The target was a fungal N-terminal domain-containing protein from Penicillium: MLVHSILRSFILVASLASLTPAASFDHTQTFKDLQDLRTRIDSINSCLETYDGGTLKSLTCAKDLYGLMVTSTSTRSQYESSGPFSDDQLPEFFDKYHAMRTSIQKTLRAATSKSSQLDSAGFNLFAHSIIQTFSIQRGVFETLTKGKVPVANHSMIAGPVDSLDAEFQNALSGFAGGIGSILGSI

The starting design was a 92-residue minibinder: QRKKAIKAFKKAIKRFMEMVKEFEDDYDNMDPEEREEIINFLKFLLDLLISYIEKAFGGGKDDKEVKKLKKQLKKALKKLRKFEKKQLKEKK

Predicted structure:
Amino acid sequence: MLVHSILRSFILVASLASLTPAASFDHTQTFKDLQDLRTRIDSINSCLETYDGGTLKSLTCAKDLYGLMVTSTSTRSQYESSGPFSDDQLPEFFDKYHAMRTSIQKTLRAATSKSSQLDSAGFNLFAHSIIQTFSIQRGVFETLTKGKVPVANHSMIAGPVDSLDAEFQNALSGFAGGIGSILGSI
Amino acid sequence: QRKKAIKAFKKAIKRFMEMVKEFEDDYDNMDPEEREEIINFLKFLLDLLISYIEKAFGGGKDDKEVKKLKKQLKKALKKLRKFEKKQLKEKK
């Protein structure tokens, strides 16, 4: 009777210690990765804003696209295994997430505004595929994020009328003459 | 629609080879990190083209036009590998 009571108490205490750790998932790497992604997106945007044509300059702007693709793939893989955000992490997450969405919007608009010059450089033949790949990656990120934040915050992830979906669709239409557009419509 | 796809691929490969030529002509004016990043991006574009050709024309015998497309891509791959080897020697 006494031994049975003591064993139950030890099991209960161990279970409560496991259930009540103050240890939220450590999202330090998540926040660093989001900032690194934004830095790469902003670099592409800055290059495109000064781009006035030419094949070599288009490659200079595009070199950050490969790094962005590699980094975004690694970030998504790490993020897939990460846990939920704690309530004290949510403000920083949404601040960084919103900043990254703004940078994506600016960069998509810059690319679309330069579509004529990029077409002359031959880049439009690949641009649709590249933009579509990032649209898919962004969609996967948003889906994963809905599993990590409270339901009350889900509307902050999938934007309203001026959503990233609309921005990506507008950019895709600006490059609709390329190989990726033809095969992507399959 | 096969004709549209072949025409589009011919154009894409021509433009891709022009990108490679422009890079080749300016190679010595770039720093090693920029060279490596552009080489990696061009390899990515080449892999895209190969993937799309296989998606569009895979599952059967390659006709004369598809064989020509694949030969041009193989030539481009050899050139990119040369740049990659050159870059590695200079970094040593």
């Amino acid at each position: 009777m006494l031994v049975h009571s003591i064993l139950r108490s030890f099991i209960l205490v161990a279970s409560l210690a496991s259930l009540t750790p103050a240890a939220s998932f450590d999202h330090t790497q998540t926040f660093k990765d989001l900032q690194d992604l934004r830095t790469r997106i902003d670099s592409i945007n800055s290059c495109l804003e000064t781009y006035d044509g030419g094949t070599l300059k288009s490659l200079t702007c595009a070199k950050d696209l490969y790094g962005l693709m590699v980094t975004s793939t690694s970030t998504r893989s790490q993020y897939e295994s990460s846990g939920p955000f704690s309530d004290d992490q949510l403000p920083e997450f949404f601040d960084k997430y919103h900043a990254m969405r703004t940078s994506i919007q600016k960069t998509l608009r810059a690319a679309t505004s330069k579509s004529s010059q990029l077409d002359s450089a031959g880049f439009n033949l690949f641009a649709h595929s590249i933009i579509q790949t990032f649209s898919i990656q962004r969609g996967v990120f948003e889906t994963l994020t809905k599993g990590k934040v409270p339901v009350a915050n889900h509307s902050m992830i999938a934007g309203p009328v001026d959503s990233l979906d609309a921005e990506f669709q507008n950019a895709l239409s600006g490059f609709a003459g390329g190989i990726g557009s033809i095969l992507g419509s399959i | 629609q096969r004709k549209k796809a072949i025409k589009a691929f011919k154009k894409a490969i021509k433009r891709f080879m022009e990108m490679v030529k422009e890079f080749e002509d300016d190679y010595d004016n770039m720093d090693p990190e920029e060279r490596e990043e552009i080489i990696n991006f061009l390899k990515f574009l080449l892999d895209l083209l190969i993937s799309y050709i296989e998606k569009a024309f895979g599952g059967g015998k390659d006709d004369k036009e598809v064989k020509k497309l694949k030969k041009q891509l193989k030539k481009a791959l050899k050139k990119l590998r040369k740049f990659e080897k050159k870059q590695l020697k200079e970094k040593k």

The site was mostly helical. One stretch of the target offered Leu59, Ala62, Lys63, Leu65, Tyr66 and Met69, a second ran from Asp119 through Phe126 to Ile130, and Ile179 and Leu183 lay toward the C-terminus. Structures and outcomes alike were computed, and none was confirmed by experiment. Each design was compared with the parent, the best design up to that point.

We begin with N40F+F41Y+L45I. Binder Asn40 had touched target Tyr66, Leu45 had touched Phe126, and Phe41 had sat among Leu59, Ala62, Leu65, Tyr66, Phe123 and Ile130. Predicted affinity decreased sharply, and no reliable binding arrangement emerged. A tyrosine hydroxyl may have been costly in that greasy pocket, though the edits could not be separated.

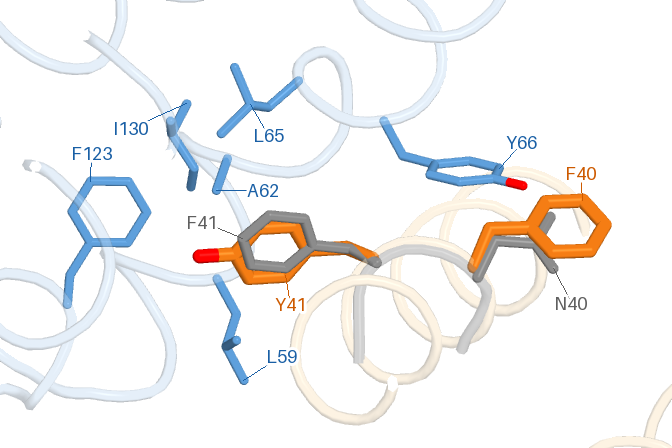
F41Y and N40F near target Leu59, Tyr66 and Phe123, with old side chains gray, new ones orange and target residues blue. Dashes in these pictures mark polar contacts in a single prediction; the description keeps to bonds found in a majority of the models.

In F23M+L45M+L48Q, binder Phe23 had grazed target Leu56 and Leu59, Leu45 had rested on Phe126, and Leu48 had brushed Ser129. The ranking hardly moved. Met45 kept target Phe126, and Gln48 reached it too while hydrogen-bonding to Ser129. Binder Phe16 and Met19 lost that ring, perhaps cancelling the gain.

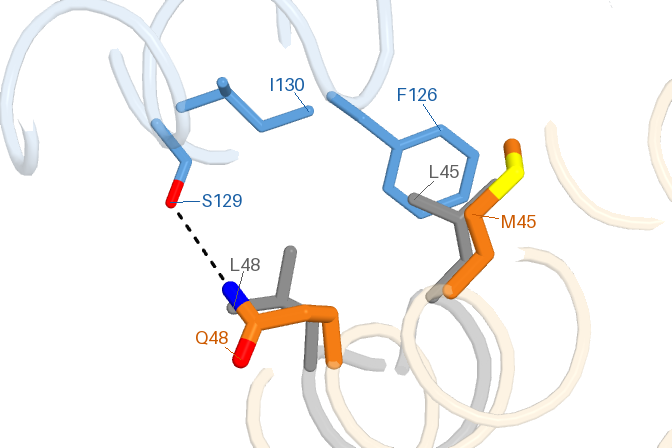
L45M and L48Q beside target Phe126, Ser129 and Ile130.

Next came A8R+L42S+L49F. Binder Ala8 had skimmed target Ile179 and Ile182, Leu42 had met Leu59, and Leu49 had met Phe126. This was a poorer predicted binder. Arg8 hydrogen-bonded to target Ser181 and Phe49 spread across Leu125, Phe126 and Ile179, but Ser42 nearly let go of Leu59. Binder Met19 also lost target Phe123 and Phe126, so lost hydrophobic packing probably outweighed the additions.

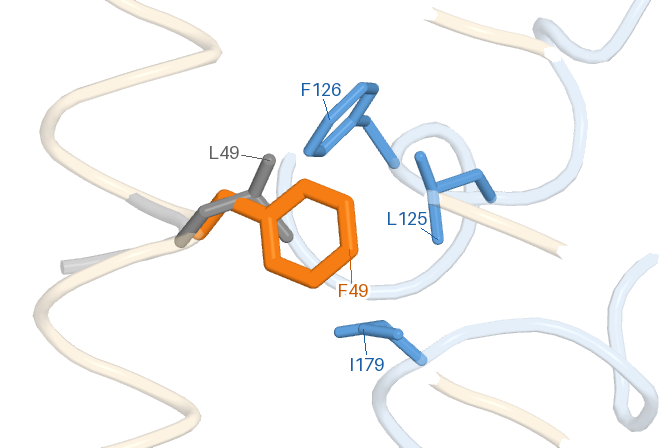
L49F with target Leu125, Phe126 and Ile179.

F16M+D26I+N40F replaced residues lying against target Phe126, Leu56 and Tyr66, respectively. The modelled interface deteriorated. Ile26 and Phe40 kept the same partners, while Met16 scarcely reached Phe126. Neighboring contacts with target Leu56, Leu59 and Thr60 also went, suggesting a looser fit.

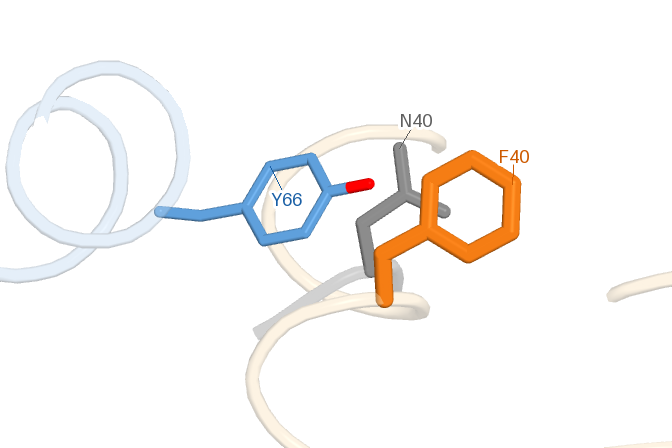
N40F beside target Tyr66.

Then came F9H+E34D+L48Q. Binder Phe9 had covered target Ile179 and Leu183, Glu34 had touched Lys63 and hydrogen-bonded to Thr60, and Leu48 had brushed Ser129. Predicted affinity was essentially unchanged. On the target, His9 retained only Leu183, Asp34 only Lys63, and Gln48 again hydrogen-bonded to Ser129. That bond may have offset the thinner packing.

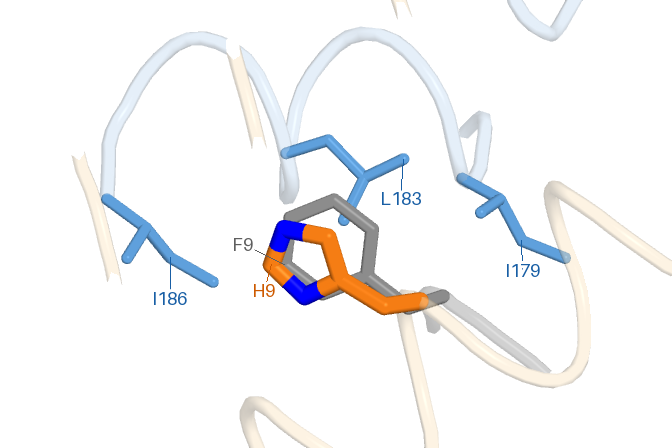
F9H near target Ile179, Leu183 and Ile186.

E34D+L48I revisited Glu34, beside target Thr60 and Lys63, and Leu48, at the edge of Ser129. The design ranked higher and became the parent. Asp34 gave up the hydrogen bond but formed a salt bridge with target Lys63, while Ile48 settled against Ser129 and Ile130. Charge pairing and closer nonpolar packing could both have helped, although E34D had brought no net gain in its earlier combination.

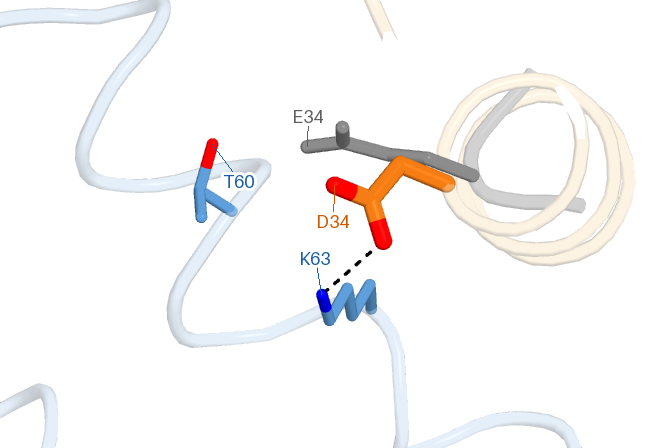
E34D beside target Thr60 and Lys63.

In A8E+E22D+L45R, the old residues had contacted target Ile182, Thr55 and Phe126, respectively. The design was predicted to bind far worse, with no trustworthy placement on the target. Arginine at 45 was a likely culprit, since burying a charge against a hydrophobic patch is expensive, but Glu8 also put a charge beside a nonpolar residue.

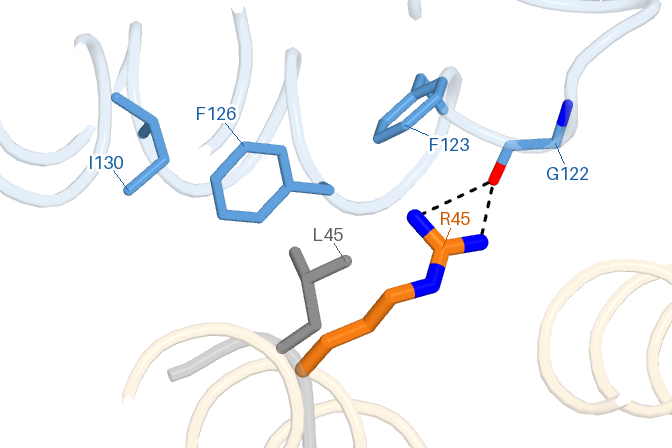
L45R with target Gly122, Phe123, Phe126 and Ile130.

For A12K+D26W+N40F, binder Ala12 had touched target Ile179, Asp26 had touched Leu56, and Asn40 had touched Tyr66. Predicted affinity decreased. Lys12 now lay against target Leu125 and Ile182, and the new aromatics kept the old partners. Binder Arg15, Met19 and Phe44 each lost a contact, so the added bulk may have displaced useful packing.

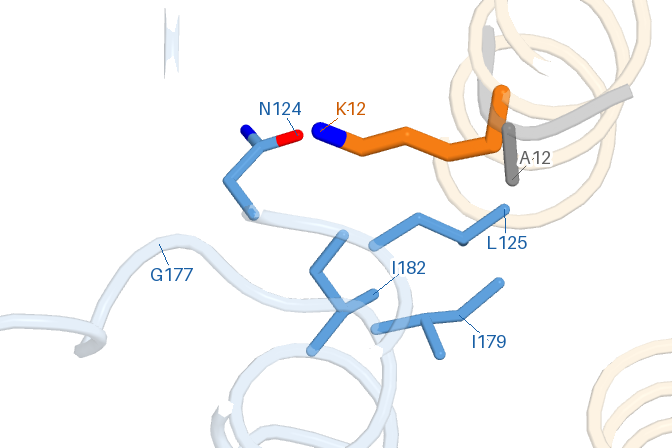
A12K near target Leu125, Ile179 and Ile182.

N40F+L45V+Y52L changed the residues on target Tyr66 and Phe126, along with Tyr52, which had hydrogen-bonded to Ser129 and covered Ile179, Gly180 and Leu183. It ranked level with the parent. Phe40 and Val45 kept their partners, and Leu52 held target Ile179 and Leu183 without the hydrogen bond. That bond seemed dispensable, and N40F was apparently tolerable in this company.

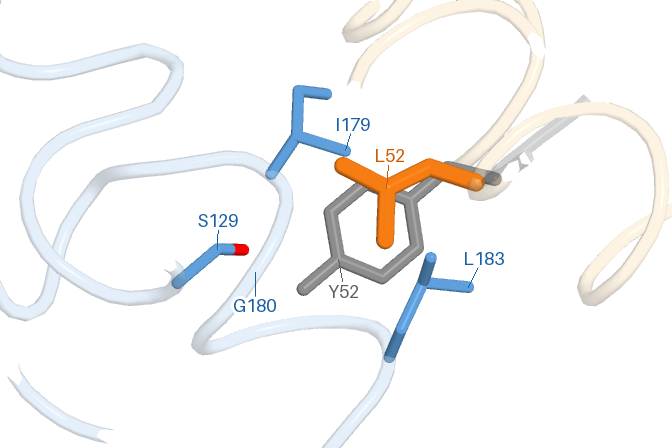
Y52L with target Ser129, Ile179, Gly180 and Leu183.

R15A+E22A+F44L shortened three side chains. Binder Arg15 had hydrogen-bonded to the backbone of target Ser120 and touched Gly122 and Leu125, Glu22 had met Thr55, and Phe44 had spanned Tyr66, Met69 and Ile130. The modelled interface improved, making this the parent. The binder shifted: Ala15 sat on target Gly122 and Phe123, Ala22 grazed Leu59, and Leu44 kept Met69. Binder Lys11 gained a hydrogen bond to the backbone of target Asp119. Together, the smaller residues may have let the helices seat more comfortably.

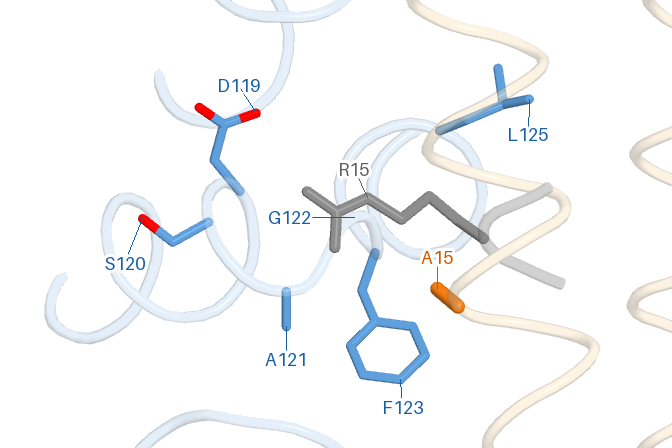
R15A beside target Asp119 through Phe123, and Leu125.

In K4H+F41M+Y52V, binder Lys4 had brushed target Ser181, Phe41 had contacted Ala62, Leu65, Tyr66 and Ile130, and Tyr52 had lain across Leu125, Ser129, Ile182, Leu183 and Ile186. Predicted affinity held steady. His4 stayed peripheral, Met41 kept all its pocket partners except Ile130, and Val52 met target Leu125, Ile179 and Leu183. Nonpolar character seemed to matter more than a ring at 41 and 52.

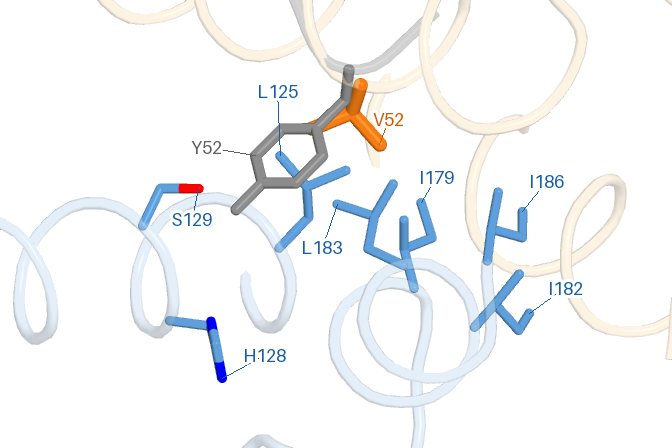
Y52V near target Leu125, Ser129, Ile179 and Leu183.

Q1S+F9L+L45M followed. Binder Gln1 had skimmed target Ser181, Phe9 had rested on Leu125 and Ile182, and Leu45 on Phe126. This was a better predicted binder and took over as parent. Ser1 had no lasting contact and Leu9 only grazed target Leu125, but Met45 reached both Phe123 and Phe126. Binder Ile38 also gained target Lys63. Flexible methionine plausibly fitted the paired rings, though L45M was never tested alone and its earlier combination had been neutral.

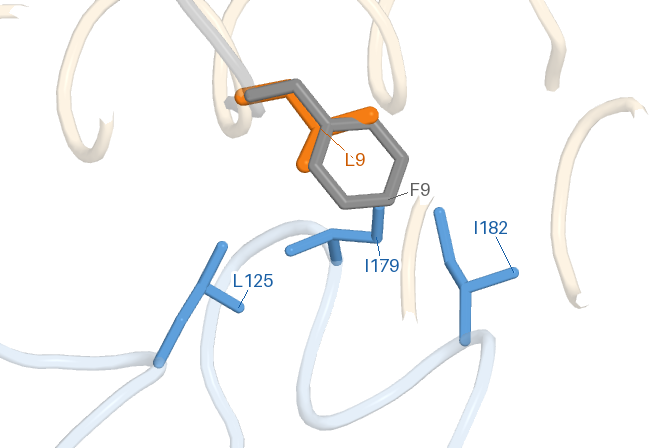
F9L with target Leu125, Ile179 and Ile182.

With K4E+A12S+E37N, binder Lys4 had been clear of the target, Ala12 had touched target Leu125 and Phe126, and Glu37 had touched Lys63 and Tyr66. The ranking stayed about the same. Glu4 brushed target Ser181, while Ser12 and Asn37 preserved the old contacts. Serine was presumably small enough to fit.

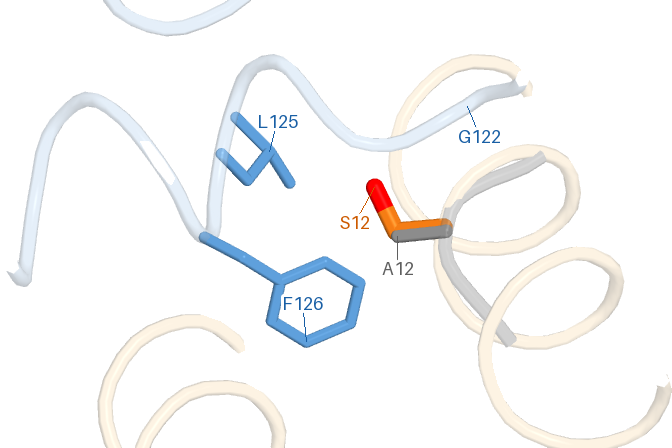
A12S beside target Gly122, Leu125 and Phe126.

R2M+Y27F+E37N altered two residues with no stable target contact, plus Glu37 on target Lys63 and Tyr66. The modelled interface neither improved nor deteriorated appreciably. Met2 and Phe27 stayed uninvolved and Asn37 again kept both partners, suggesting that position 37 did not need a charge.

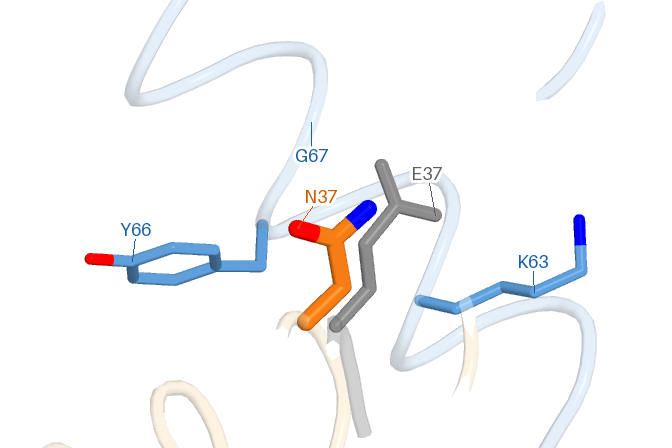
E37N near target Lys63, Tyr66 and Gly67.

In D34S+F41N+M45L, binder Asp34 had paired with target Lys63, Phe41 had filled the pocket by Ala62, Leu65, Tyr66 and Ile130, and Met45 had met Phe123 and Phe126. The design ranked far lower. The binder docked differently: Ser34 moved to target Thr73, Asn41 lay by Phe126 and Ile130 and hydrogen-bonded to Ser129, and Leu45 added Ala62. Leucine had served at 45 before, so the lost salt bridge and the polar residue at 41 were likelier causes.

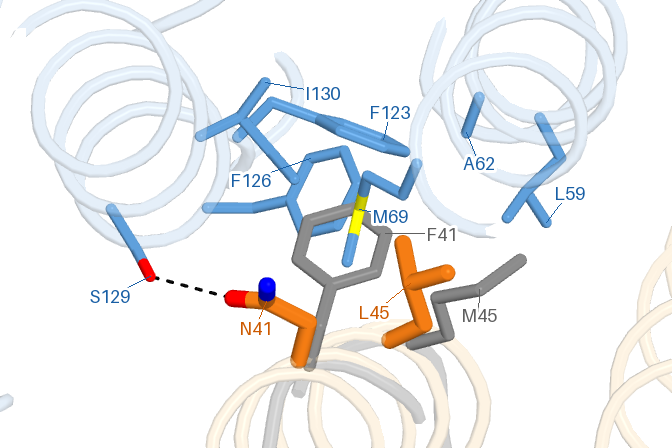
F41N and M45L near target Ala62, Phe126, Ser129 and Ile130, with the old binder laid onto the new pose.

The best design overall carried Q1S+F9L+R15A+E22A+E34D+F44L+L45M+L48I. It ranked far higher than the start, with a confidently predicted interface: SRKKAIKALKKAIKAFMEMVKAFEDDYDNMDPEDREEIINFLKLMLDILISYIEKAFGGGKDDKEVKKLKKQLKKALKKLRKFEKKQLKEKK

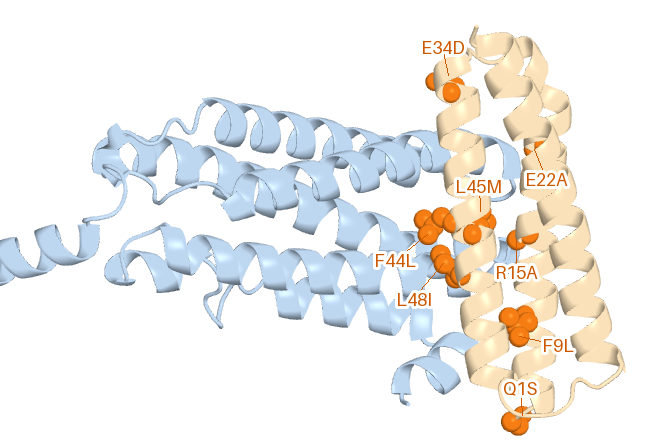
The final complex, with the target pale blue, the binder pale orange and side chains that differ from the start as orange spheres.

So what did this target want? The predictions favored a hydrophobic core: binder Phe41, or methionine, in the pocket by target Ala62, Leu65 and Tyr66, and Met45, Ile48 and Leu49 around target Phe126. Binder Met19 covered target Phe123, Leu44 covered Met69, and Phe23, Met30 and Ile38 covered Leu59. Small residues suited binder positions 12 and 15, against target Gly122 through Phe126. At the edges, the favored design paired binder Asp34 with target Lys63 and binder Lys11 with target Asp119. Binder position 52 accepted smaller nonpolar residues, and 37 a neutral amide.

With the caution that edits always came in groups, the predictions argued against polar groups at binder position 41, a charge at 45, a long side chain at 12, serine at 42 and bulky hydrophobes at 26.